# Reading the interface of a minibinder against a bacterial BON domain protein

The starting design is a three-helix minibinder of 63 residues that sits against a mostly helical face of its target, a bacterial BON domain-containing protein.

Target sequence: MVVGGAAGGGYYVGKDQRSVGQISDDTAITARINSHYLRDPDIKSRDIDVDTYQGVVTLHGTVPSTQALGRAIAIAKATKGVKQVVSKLSVAPGQ

Starting design: MSKKEKFKEFLRKKLRKNMKNGKGITKAFAAEMQEIYDSLGDDDDKKAFLDAYDDAIDEVEKS

Folding the sequences together gives this model.
């Protein structure tokens, strides 16, 4: 009952269903983030992997500028169903 | 009938095929959607595609 205050409130304990295909909500979140990235001219799907697990989004890859980095994170955070964003994006302005 | 509805039906089919195993939204899938989006020459068509994409996700998620 009082477990809900940290990192999803112990939801991993006793409720982990990731191995049985219960990640369709996470797949929908990933799709929403990718659809929102389409609008941004500096965010390319081939350069970013969006991985969502239980509402926690991890972003891997590269973006061309710190401004694009900020937008990629903000878009993910604003996406329906997202609880947390972990950015592992790098800025690669030509390389 | 409408461009948005045609996009949505296409997107629903693609999403269902790619969402079955929870890893269906791959980098390759996202790149394909980017290519289609980029091929649309009209901002109204681009907007319709984005709206259809979001609607299709909601519909597949509910099914």
């Amino acid at each position: 009952m009082v477990v809900g205050g940290a990192a999803g409130g112990g939801y991993y304990v006793g409720k982990d269903q990731r191995s049985v295909g219960q990640i369709s909500d996470d797949t929908a979140i990933t799709a929403r983030i990718n659809s929102h990235y389409l609008r941004d001219p500096d965010i390319k799907s081939r350069d970013i992997d969006v991985d969502t697990y239980q509402g926690v989004v991890t972003l891997h890859g590269t973006v061309p500028s710190t401004q694009a980095l900020g937008r990629a994170i903000a878009i993910a955070k604003a996406t329906k169903g997202v609880k947390q964003v972990v950015s592992k994006l790098s800025v690669a302005p030509g390389q | 009938m409408s461009k948005k509805e045609k996009f949505k039906e296409f997107l629903r089919k693609k999403l269902r095929k790619n969402m079955k195993n929870g890893k269906g939204i791959t980098k390759a899938f996202a790149a394909e959607m980017q290519e289609i989006y980029d091929s649309l020459g009209d901002d109204d068509d681009k907007k319709a595609f984005l709206d259809a994409y979001d609607d299709a996700i909601d519909e597949v998620e509910k099914s």

All structures and binding effects described here are predictions, and nothing has been measured.

Binder Q34, Y37, F49, L50 and Y53 gather around target L38. Further along that target helix, binder M19, I25 and I57 cover a patch of small side chains: target T27, A28, T30 and A31. Binder D58 and E61 form salt bridges with target R32.

## 1. M19F/I25V

Binder M19 rests on target T27, while the loop residue I25 covers target T27, T30 and A31. The variant ranks about level with the start and is set aside. F19 reaches target I23 as well as T27, but the shorter V25 has no lasting contact, so a gain and a loss may cancel.

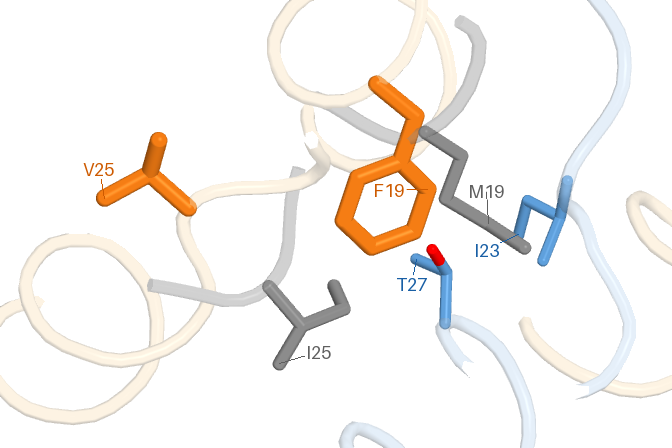
M19F/I25V near target I23 and T27, with the old binder laid onto the new pose, old side chains in gray, new ones in orange and target residues in blue. Each close-up shows one of several predicted models, with close polar atoms joined by dashes; the discussion ignores those that don't recur across predictions.

## 2. K27R/A31N

Binder K27 lies along target R46, D47 and D49 and hydrogen-bonds to the R46 backbone, while binder A31 grazes target S45. The ranking hardly moves, and neither swap is kept. R27 retains only target D49, and N31 bonds to target S45 and the R46 backbone, perhaps just replacing what the lysine supplied.

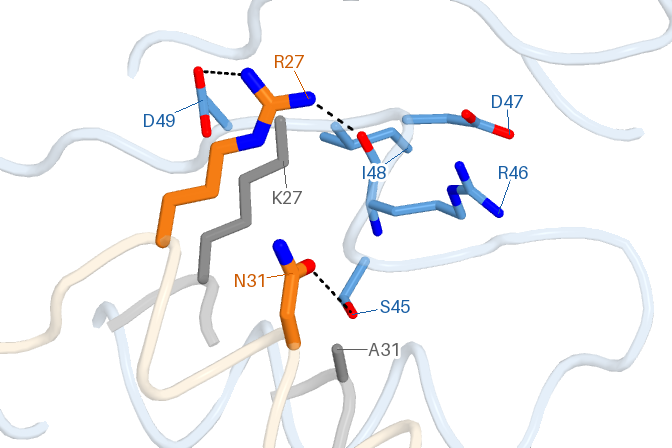
K27R/A31N beside target S45 through D49.

## 3. G22Y/L50W/E61F

The backbone of binder G22 hydrogen-bonds to target T27, L50 touches target L38 and R39, and E61 meets target A28 and R32, close to the like-charged D25. The calculation shows no clear preference, so the start stays. Y22 loses the hydrogen bond and W50 keeps only target R39. F61 trades both the salt bridge and the repulsion for contact with target T27 and A28, which may offset the losses.

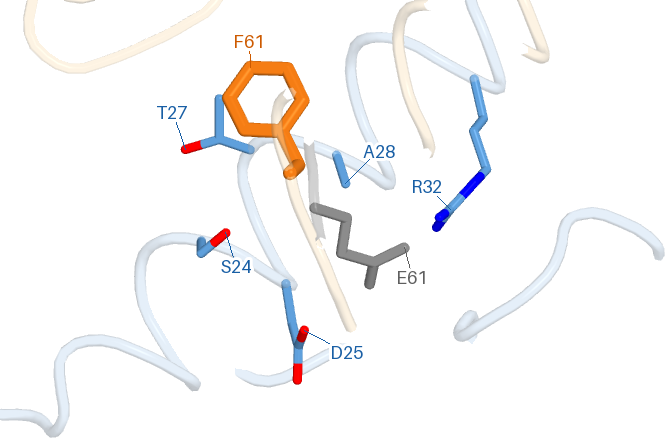
E61F among target S24, D25, T27, A28 and R32.

## 4. N18A/M19F

Binder N18 makes no lasting contact, and M19 leans on target T27. This pair ranks better and becomes the best design so far. F19 spreads over target S24, T27 and A28, and binder A31 picks up target R46.

A flat ring plausibly covers these small residues well, and unlike in variant 1, binder I25 is still present. Alanine may also steady the first helix, so neither swap can take sole credit.

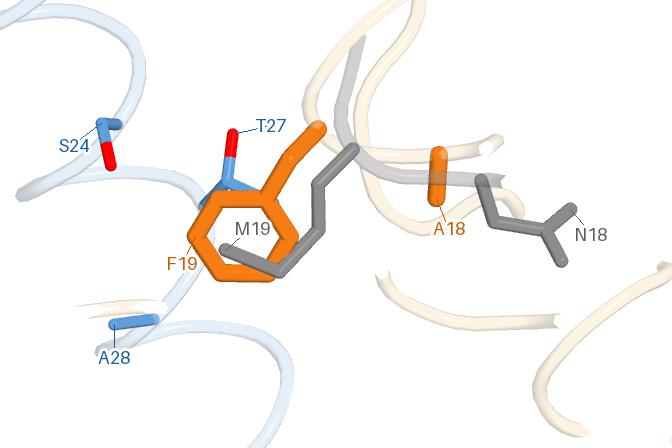
N18A/M19F with target S24, T27 and A28.

## 5. F19P/K27Y

Binder F19 covers target S24, T27 and A28, and K27 now touches just target D49. The result is a predicted loss. The pose shifts and P19 only skims target T27, although Y27 contacts target R46 and D49 and bonds to the R46 backbone. Proline removes the ring and lacks the backbone NH that a helix uses for hydrogen bonding, making it the likelier cause.

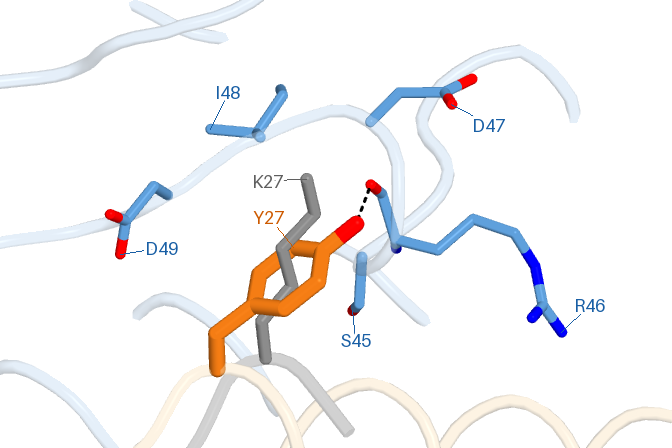
K27Y alongside target S45 through D49.

## 6. Y37H/I57T/E61A

Binder Y37 touches target L38, I57 spans target A28, A31 and R32, and E61 pairs with target R32 near D25. The variant ranks about the same and is not kept. All three new side chains make less contact, but binder D51 gains a salt bridge to target R39. That bridge and the relief of charge repulsion may compensate.

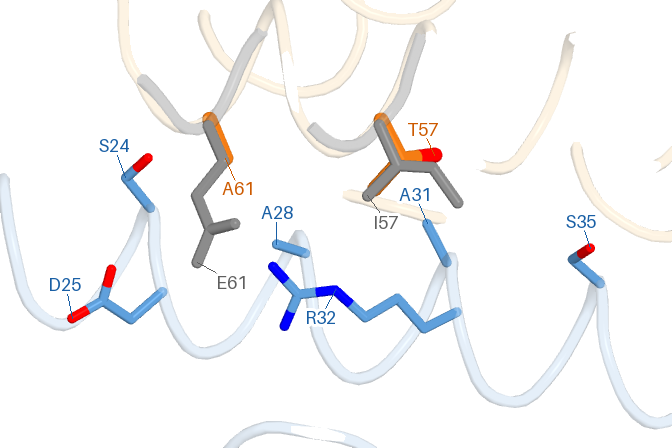
I57T/E61A facing target S24, D25, A28, A31, R32 and S35.

## 7. D58E

Binder D58 forms a salt bridge with target R32. Lengthening it by one carbon leaves the ranking essentially unchanged, and the aspartate stays. E58 finds no stable partner, which suggests that this bridge contributes little here, as is common for charge pairs exposed to water.

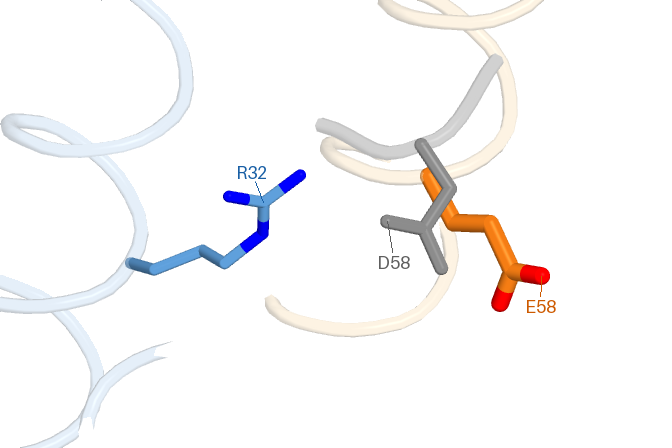
D58E next to target R32.

## 8. I25R/E61S

Binder I25 sits over target T27, T30 and A31, and E61 meets target A28 and R32. The calculation disfavors this variant. S61 hydrogen-bonds to target R32, but R25 holds no steady contact, the pose shifts, and binder F19 loses target S24 and A28. A long, charged arginine probably suits this patch less than a compact hydrophobic group does, though the two swaps are not separated.

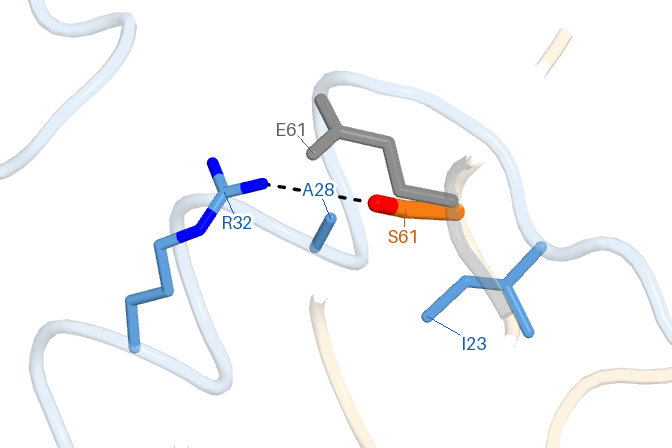
E61S with target I23, A28 and R32, the old binder overlaid on the new pose.

## 9. L50V/D54E/D58E

Binder L50 touches target L38 and R39, D54 hydrogen-bonds to target S35, and D58 pairs with target R32. Together the swaps give a predicted gain, and all three enter the best design so far.

V50 keeps the leucine's partners, while E58 again has none. The longer E54 hydrogen-bonds to target H36 and forms a salt bridge with target R39, which binder D51 also engages. Since D58E alone changes little, this polar network is a plausible source of the gain, though V50 may contribute.

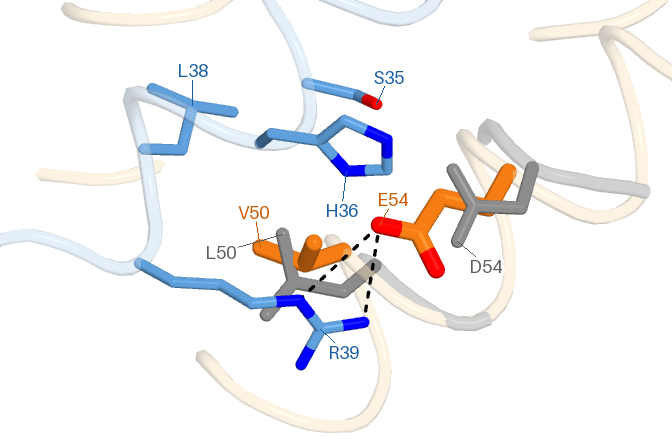
L50V/D54E against target S35, H36, L38 and R39.

## 10. A30V/I57Q

Binder A30 lightly brushes target N34 and S45, and I57 lies across target A28, A31 and R32. The variant ranks far worse. V30 makes fuller contact with the same partners, while Q57 leaves target A28 and R32 and hydrogen-bonds to S35 and the A31 backbone. Binder Q34 also loses target L38.

New hydrogen bonds may not repay the cost of burying a polar group. Because threonine at binder position 57 is tolerated in variant 6, glutamine's length or crowding by V30 could matter too.

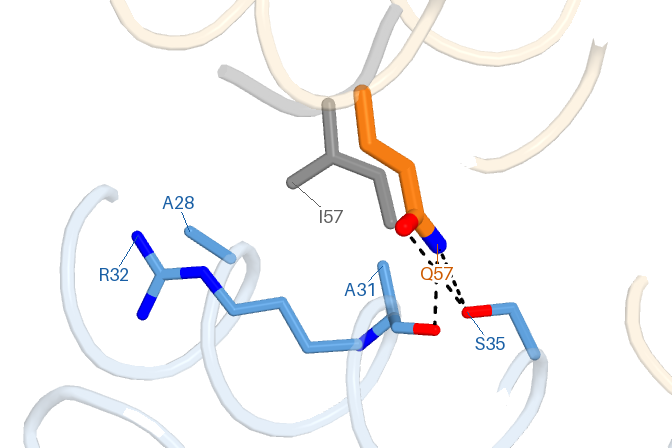
I57Q amid target A28, A31, R32 and S35.

## 11. F19W/M33P

Binder F19 covers target S24, T27 and A28, while M33 only grazes target L38. A large predicted loss follows. W19 keeps only target S24, and P33 remains marginal at the interface. Tryptophan may fit the patch poorly, and proline may distort the second helix, but their shares are unknown.

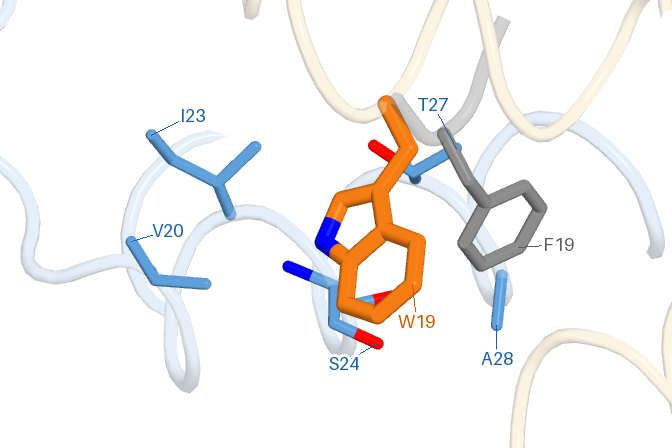
F19W near target V20, I23, S24, T27 and A28.

## 12. D38P/F49W/Y53F

Binder D38 forms a salt bridge with target R46, F49 touches target L38, and Y53 touches target S35 and L38. This combination is strongly disfavored. The binder cannot be placed reliably, so there are no new contacts to interpret. Possible causes include another helical proline, the removed charge and the bulk of tryptophan.

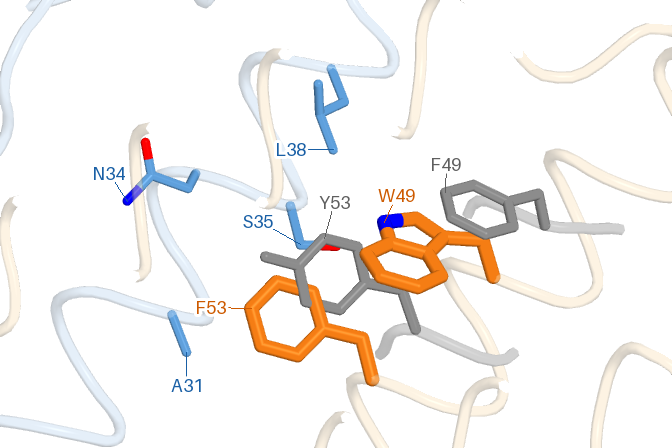
F49W/Y53F with target A31, N34, S35 and L38.

## 13. A30P/F49M

Binder A30 sits at the edge of target N34 and S45, and F49 rests against target L38. The predicted loss is large. Yet P30 contacts target N34 and M49 still meets target L38, so the contacts do not explain it. Strain from proline in the second helix is a reasonable guess, although losing the aromatic ring could also hurt.

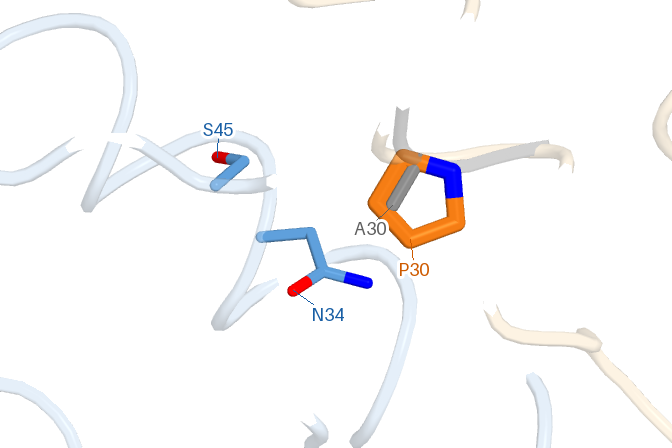
A30P beside target N34 and S45.

## 14. E61K

Binder E61 touches target A28 and pairs with target R32, but lies close to the negative target D25. The calculation favors the charge reversal, which becomes the best design so far. K61 lies along target S24, D25 and A28 and forms a salt bridge with D25. Binder E58 now pairs with target R32 and K80.

The gain belongs to this single swap. It probably arises because repulsion becomes attraction while a neighboring acid takes over target R32.

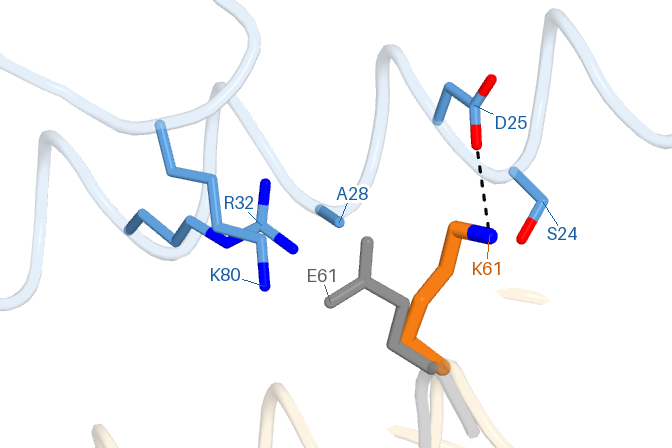
E61K with target S24, D25, A28, R32 and K80.

## 15. Y37F/Y53F

Both binder tyrosines contact target L38, and Y53 also meets target S35. Removing their hydroxyl groups makes no clear difference to the ranking, and the tyrosines stay. The phenylalanines keep the same partners, suggesting that the rings do the work and that Y53F is an unlikely cause of the loss in variant 12.

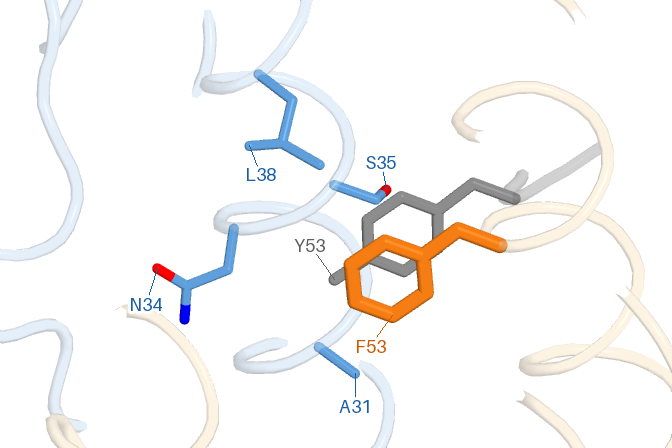
Y53F facing target A31, N34, S35 and L38.

## 16. Y37F/K47D

Binder Y37 leans on target L38, and K47 has no regular partner on the target. The variant ranks on a par with the best design so far and is not adopted. F37 preserves the ring contact, and D47 scarcely reaches target R39, probably too little for its charge to help.

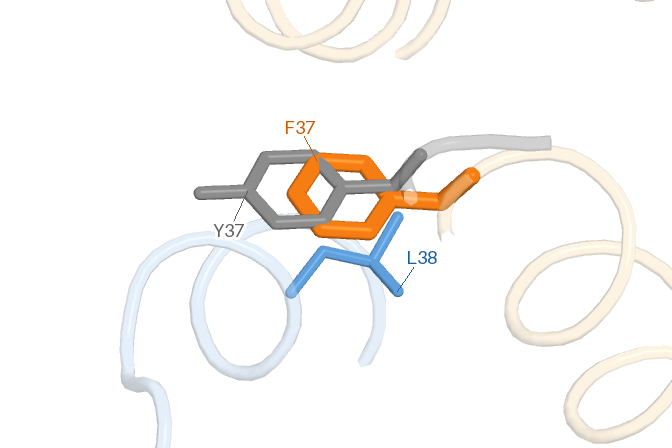
Y37F against target L38.

## The final design and what the target wants

The overall best is variant 14, which carries N18A/M19F/L50V/D54E/D58E/E61K. It ranks far better than the start, and its interface is predicted with confidence.

Final design: MSKKEKFKEFLRKKLRKAFKNGKGITKAFAAEMQEIYDSLGDDDDKKAFVDAYEDAIEEVKKS

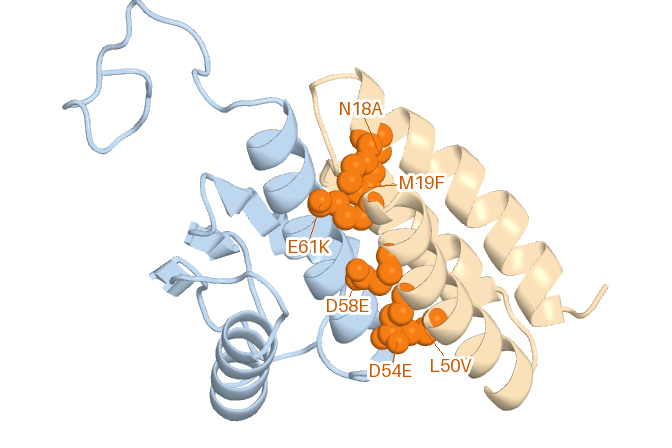
The whole final complex, with the target pale blue, the binder pale orange and side chains that differ from the start as orange spheres.

The predictions favor hydrophobic cover in two places. The small residues around target T27, A28 and A31 suit phenylalanine at binder position 19 and isoleucines at 25 and 57. Target L38 suits a surround of rings at binder positions 37, 49 and 53, with an aliphatic side chain at 50. The hydroxyls at 37 and 53 appear dispensable.

Around these patches, the predictions favor matched charges with enough reach: acids at binder positions 51 and 54 for target R39, glutamate at 58 for target R32 and K80, and lysine at 61 for target D25.

They disfavor variants with proline in a binder helix, arginine at 25, glutamine at 57 alongside valine at 30, or tryptophan at 19 or 49. Each of these comes from a combination of swaps, so the case against any single residue remains an inference.